Minibinder design against a Coemansia nuclease A inhibitor-like protein

This site on the nuclease A inhibitor-like protein from Coemansia posed a mixed chemical problem: a binder had to cover hydrophobic side chains while accommodating nearby acidic residues and polar backbone groups. All structures and binding effects described here were computed, and none was measured.

Target sequence: MDYFEALKTSQEQSPPPAAHSPLPLPAMHNVEETINYIKHTCSDLYFTSDSDEPVQIYQLSNPGLQALEASISKLSLPSAHDFAVFVAGEADNMEDFVAEKKPVAGFFERLCNQQVTEQQKQLAESLKRAFDVLTEEPGTDSACYRIGVLPNIEVYVVMLIDGQVVGIKTVSVET

Starting binder: SPSPFTAEELKEMNRILAAAARRVKRKQREAKGDPEAQEELSELLDEVQVALWAVYIERKAVEEAEQ

The predicted pose of the binder on its target:
């Protein structure tokens, strides 16, 4: 095989990035960059239900426990019940109490489709992409939790990265 | 041992901290219309939730070590 024939069969590669690519993704091993990315992308985002509610950064971290977190081989996000205890202190005691744990895909599909401006839609899609890419690695996880008493359901859309919970919080008003 | 506490002790700590979270949330509702109190209670709730997460992590470490 001659050199030019080998070169022609050696494909390039990845397609070029789109002309209007989303915001750059954070480094996989830098939670601070992930937090800053999420703060930027959600600063102008609203979640629309029976009310328009802001999308806000949500984080749980304890730097003093990083070594312990690293020792756990199968760390995953809690059940809906356990997460409800985190954020509400009590689960299942009220008739209209909701505690659900769902994949994040449904939330992002709705968030992206409901944005008004192209810039807001791009921000929502960038946030979704960050979740998709950052949770492809082993030892990560993601979930959408719906916790609270109707009609005001708190919505937590989070990743587990390096033993830390990072993501967003909003409210779904469901009358 | 990955924790100075047993799994049973960690469950008890979780119940205590969860009760604290409920009390803080109740105080937030009672302080409606007081922005300074709301901010202080929000900071306290964040601390309680971080503590609950720490207890969860220690519980997972103890459970894994018991396998």

Initially, the binder's first helix paired R22 and K25 with target E90 and E154. Its second helix ran from Q49, beside target Y58, past the hydrophobic surface around target F86, to E64 at the target's I72 and S73 loop. Each candidate was made from, and compared with, the incumbent, the best design so far.

1. A21->V, in the first helix, gave a better predicted binder and became the incumbent. Alanine had only grazed target F86 and G89, whereas valine packed against A88 and G89. Its extra methyl groups probably filled space that alanine could not reach.

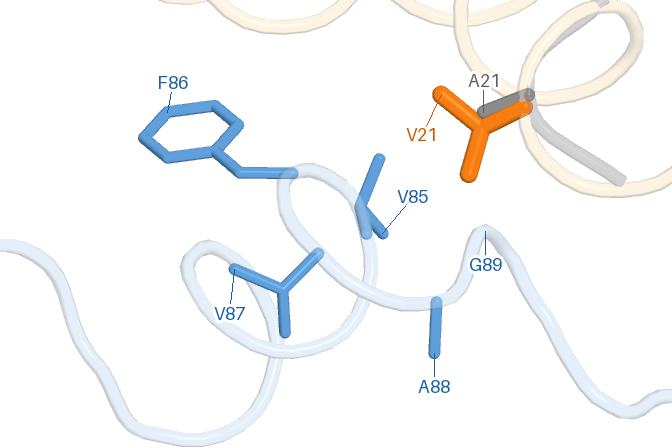
A21->V beside target V85 through G89, with the old side chain gray, the new one orange and target residues blue. Throughout, dashed lines are the polar contacts of just the one model drawn; some don't hold up in repeat predictions, and the text doesn't count them.

2. L52->S, in the second helix, was expected to enhance affinity and was kept. Leucine had rested on target F86, which serine scarcely reached. Binder I57 also lost target L68 and E69, and binder A61 lost L68. These losses did not explain the improvement.

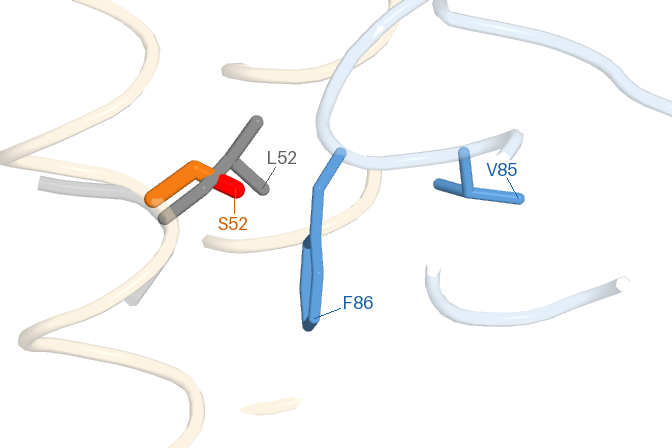
L52->S with target V85 and F86.

3. I57->V, in the second helix, left predicted affinity about the same, so isoleucine stayed. Both side chains lay against target N62, L65 and L75, suggesting that isoleucine's extra carbon added little.

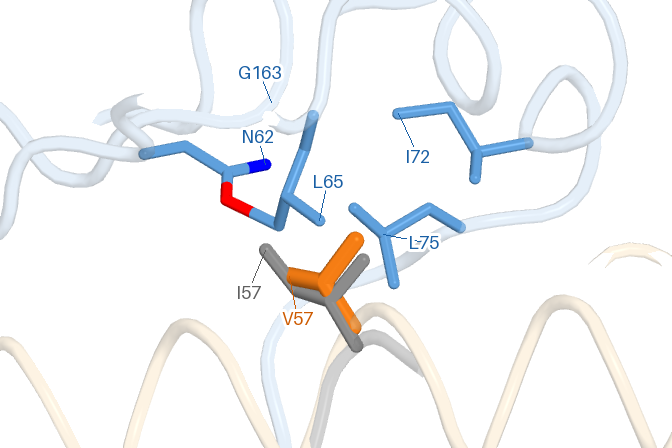
I57->V among target N62, L65, I72, L75 and G163.

4. Q49->I, in the second helix, made a poorer predicted binder and was dropped. Glutamine had hydrogen-bonded to target Y58 and the V87 backbone. Isoleucine packed against F86 and V87 in a different pose, and this nonpolar contact apparently could not replace those bonds.

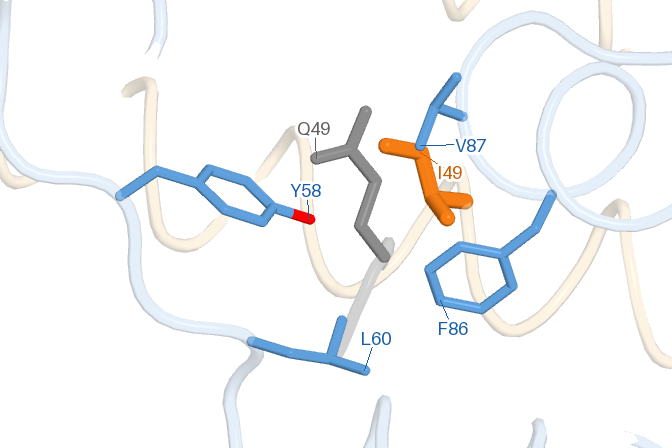
Q49->I near target Y58, L60, F86 and V87.

5. K25->I, in the first helix, was expected to reduce affinity and was rejected. Packing against target A88 survived, but the salt bridge to E154 disappeared, making the lost charge the likely cause.

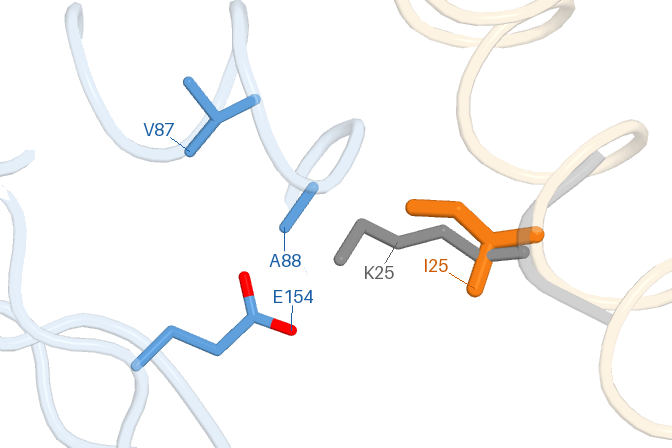
K25->I with target V87, A88 and E154.

6. K25->R made little difference to predicted binding, and lysine remained. Arginine preserved the packing against target A88 and the E154 salt bridge, and added a hydrogen bond to the V87 backbone. Its positive charge also approached target K169, which may have offset that bond.

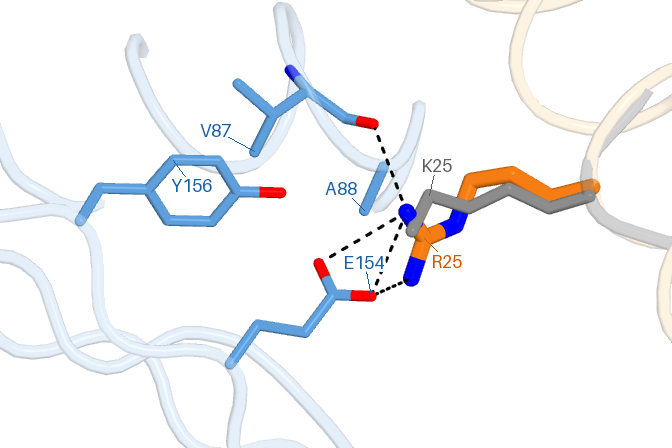
K25->R beside target V87, A88, E154 and Y156.

7. W53->L with I57->H, both in the second helix, produced a far poorer predicted binder and was discarded. Tryptophan had nestled among target L60, P78, F86, L160 and V165 and hydrogen-bonded to the G163 backbone. In the new pose, leucine met target A67, L68, V85 and F86, while histidine gave up isoleucine's packing and merely brushed A67. Losing the large indole ring plausibly removed an anchor, but neither mutation was tested alone.

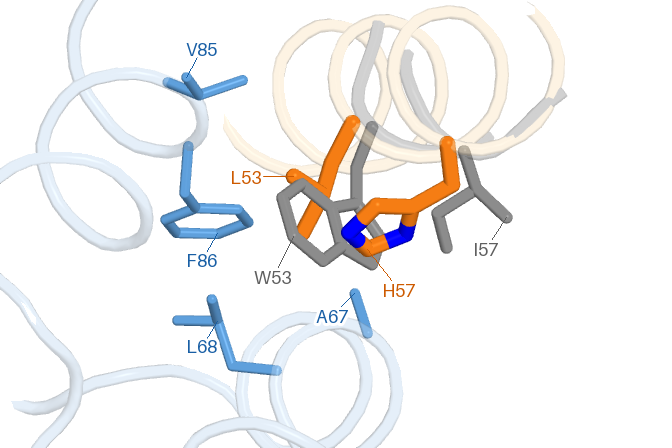
W53->L and I57->H near target A67, L68, V85 and F86, with the old binder laid onto the new pose.

8. Q49->E was expected to reduce affinity sharply and was not kept. The pose shifted, and glutamate held no stable target contact. Unlike glutamine, its charged side chain cannot donate a hydrogen bond, which may explain the loss of the links to target Y58 and V87.

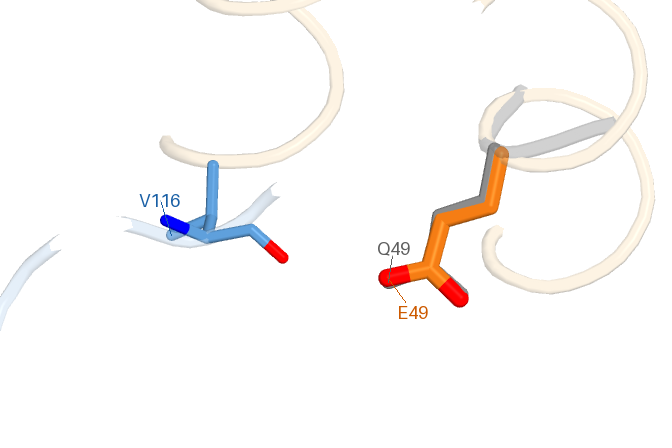
Q49->E and target V116, with the old binder superimposed on the new pose.

9. A54->Y, in the second helix, gave a comparable predicted binder, leaving the incumbent in place. Alanine had hardly reached target N62, whereas tyrosine covered N62, G64, L65 and L68. Binder W53 traded target L160 for L65, and binder I57 gained target L68. The broader contact brought no clear benefit.

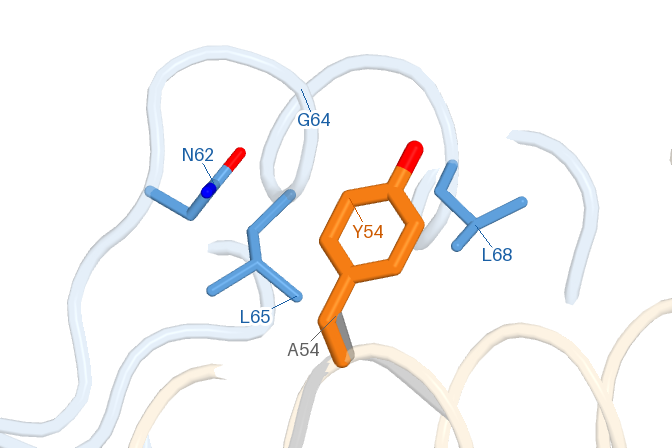
A54->Y with target N62, G64, L65 and L68.

10. I57->N yielded a poorer predicted binder and was set aside. Asparagine touched target L68 in place of N62, L65 and L75. Despite new contacts elsewhere, including binder E58 with target L65, a polar amide seemed ill suited to this leucine-rich patch.

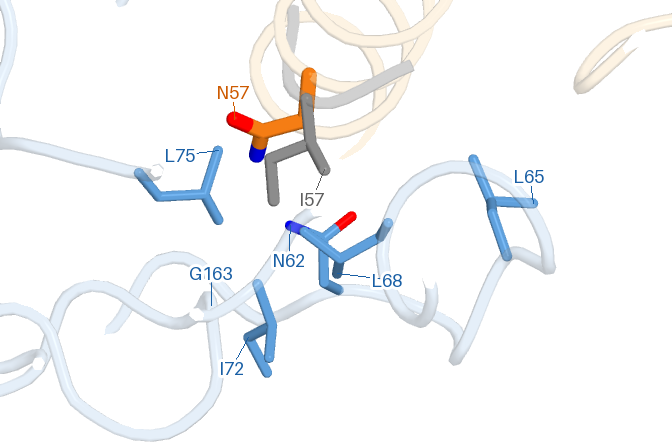
I57->N among target N62, L65, L68, I72 and L75.

11. A54->V with Y56->W, both in the second helix, was expected to enhance affinity, and this candidate became the incumbent. Valine settled against target N62 and L65, while tryptophan kept tyrosine's contacts with P78 and F86 and added L75. Binder W53, I57 and E64 gained packing with target L65, L68 and I72, respectively. Fuller hydrophobic coverage probably helped, though neither mutation could be credited alone.

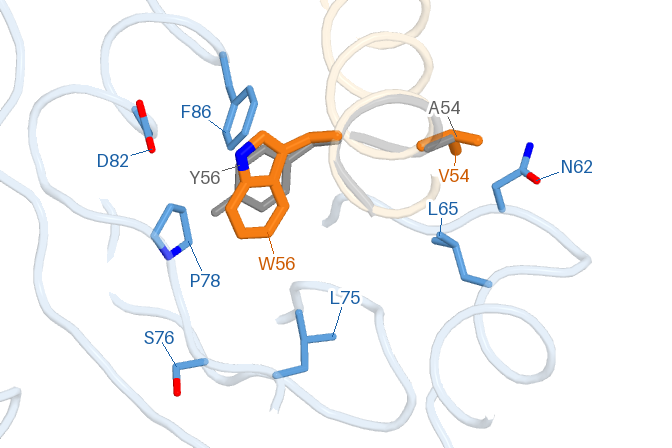
A54->V and Y56->W with target N62, L65, L75, P78 and F86.

12. V54->M left expected affinity essentially unchanged, so valine stayed. Methionine met the same target residues, N62 and L65, and its length offered no evident advantage. Binder A61 gained target L68, while binder W53 lost target L65.

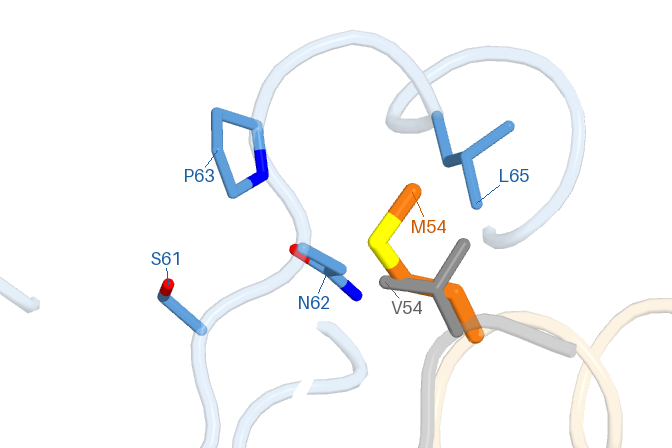
V54->M beside target S61, N62, P63 and L65.

13. P2->M, in the binder's N-terminal loop, was neutral for predicted binding and was not adopted. Proline had only skimmed target L68 and S71, and methionine found no lasting partner, consistent with a peripheral position.

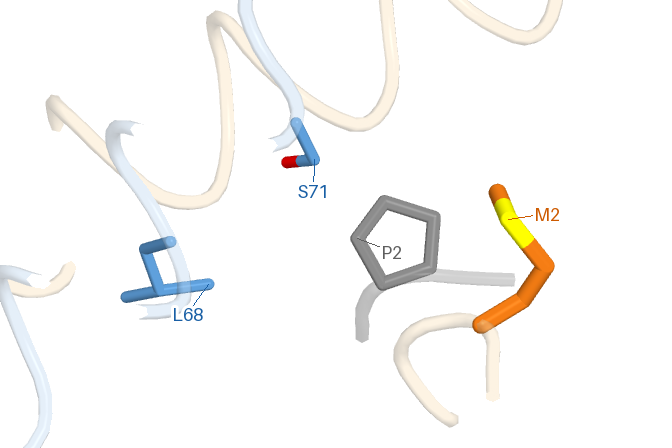
P2->M with target L68 and S71.

14. I57->L roughly matched the incumbent in predicted affinity and did not replace it. Leucine retained target L68 and L75 but exchanged L65 for I72 and G163. Alongside the valine and asparagine candidates, this suggested that aliphatic character mattered more here than exact shape.

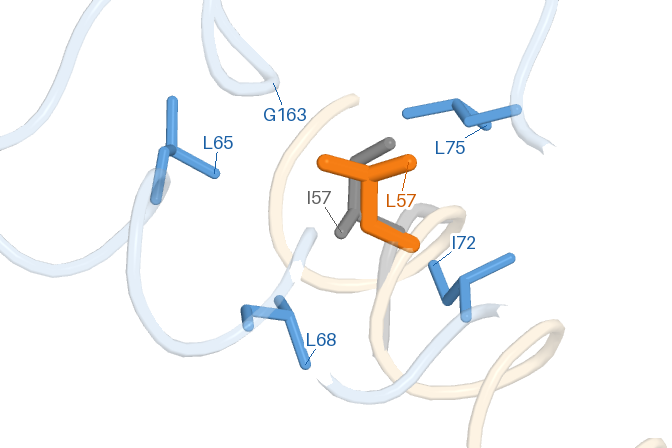
I57->L among target L65, L68, I72, L75 and G163.

15. K25->N with E64->I, one in each helix, made a much poorer predicted binder and was rejected. No reliable pose emerged, so the new contacts were unknown. In the incumbent, lysine had formed the salt bridge with target E154, and glutamate had hydrogen-bonded to the side chain and backbone of target S73. Losing either interaction, or both, might have been responsible.

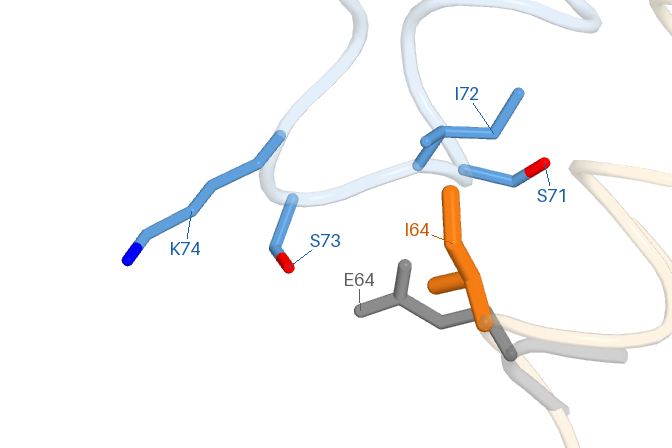
E64->I near target S71 through K74, with the candidate laid onto the incumbent's pose.

16. W53->I with V54->F was expected to reduce affinity greatly, and neither was carried forward. The binder adopted another pose, with isoleucine against target P63, G64 and F86, and phenylalanine against P63 instead of N62 and L65. Tryptophan's hydrogen bond and most of its packing were gone. This echoed candidate 7, although phenylalanine could have contributed.

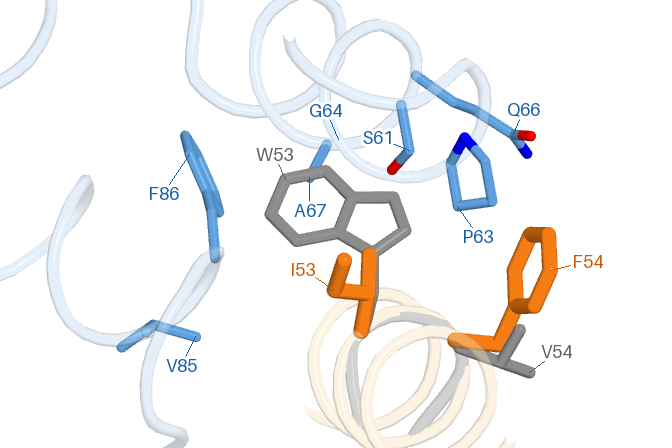
W53->I and V54->F near target P63, G64 and F86, with the old binder laid onto the new pose.

17. Q49->Y with E64->V, both in the second helix, gave a far poorer predicted binder and was dropped. The candidate could not be placed on the target with confidence. The replaced side chains had hydrogen-bonded to target Y58, V87 and S73, so the binder may have lost polar ties at both ends of the site. The two effects could not be separated.

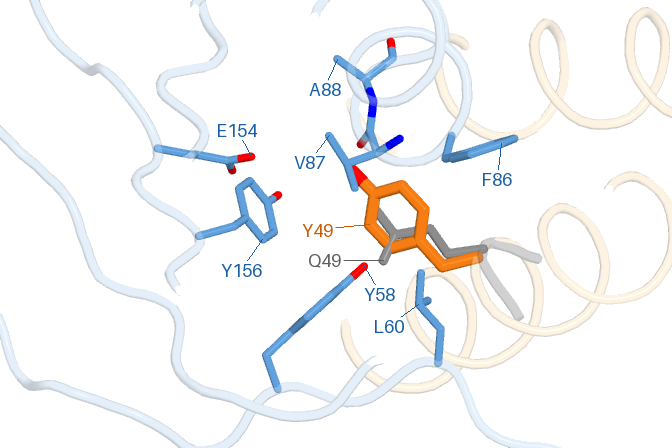
Q49->Y near target Y58, L60, F86 and V87, with the candidate superimposed on the incumbent's pose.

18. A61->V, in the second helix, brought no appreciable change in predicted affinity, and alanine stayed. Packing moved from target I72 to S71, while binder I57 and E58 lost target L65 and L68, respectively. The added bulk seemed to rearrange contacts without improving the fit.

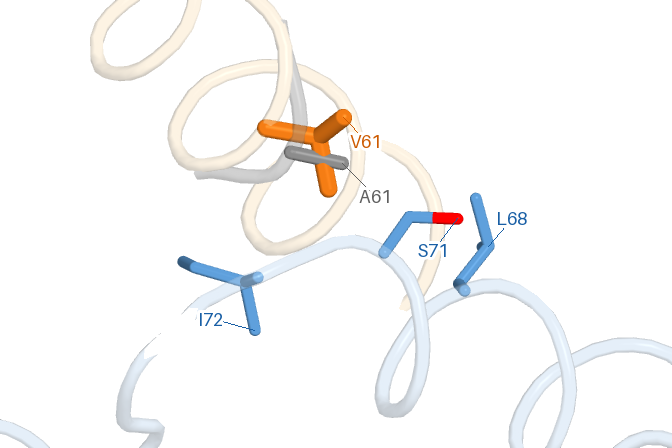
A61->V beside target L68, S71 and I72.

The best design was candidate 11, carrying A21->V, L52->S, A54->V and Y56->W. It was a far better predicted binder than the starting design, and its interface was modelled with confidence.

Final binder: SPSPFTAEELKEMNRILAAAVRRVKRKQREAKGDPEAQEELSELLDEVQVASWVVWIERKAVEEAEQ

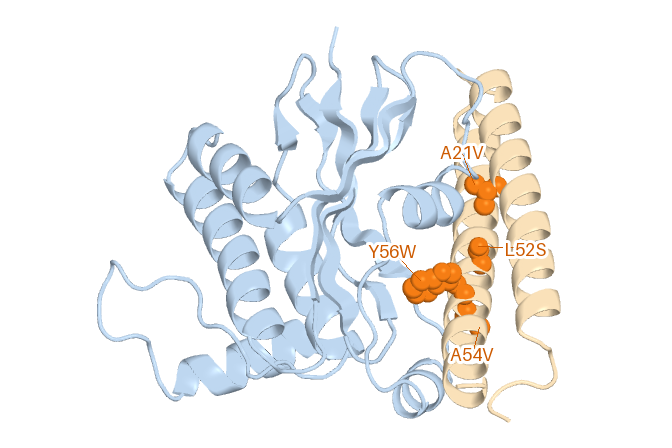
The final complex, with the target pale blue, the binder pale orange and side chains that differ from the start as orange spheres.

The predictions favored a hydrophobic core flanked by specific polar contacts. At its center, binder W53 sat among target L60, L65, P78, F86, L160 and V165 and bonded to the G163 backbone. Around it, they favored an aliphatic residue at binder position 57, the V54 and W56 pair, and valine at 21 against target A88 and G89. Serine was preferred to leucine at binder position 52, for unclear reasons.

On the flanks, the predictions favored glutamine at binder position 49 for target Y58 and V87, and lysine or arginine at 25 for target E154. Binder E64, which held target S73, and W53 both appeared worth preserving, although each was replaced only in double mutants. The changes to avoid were removing the positive charge at binder position 25, replacing the amide at 49 and putting a polar side chain at 57. Extra bulk alone at 54 or 61 offered no predicted gain.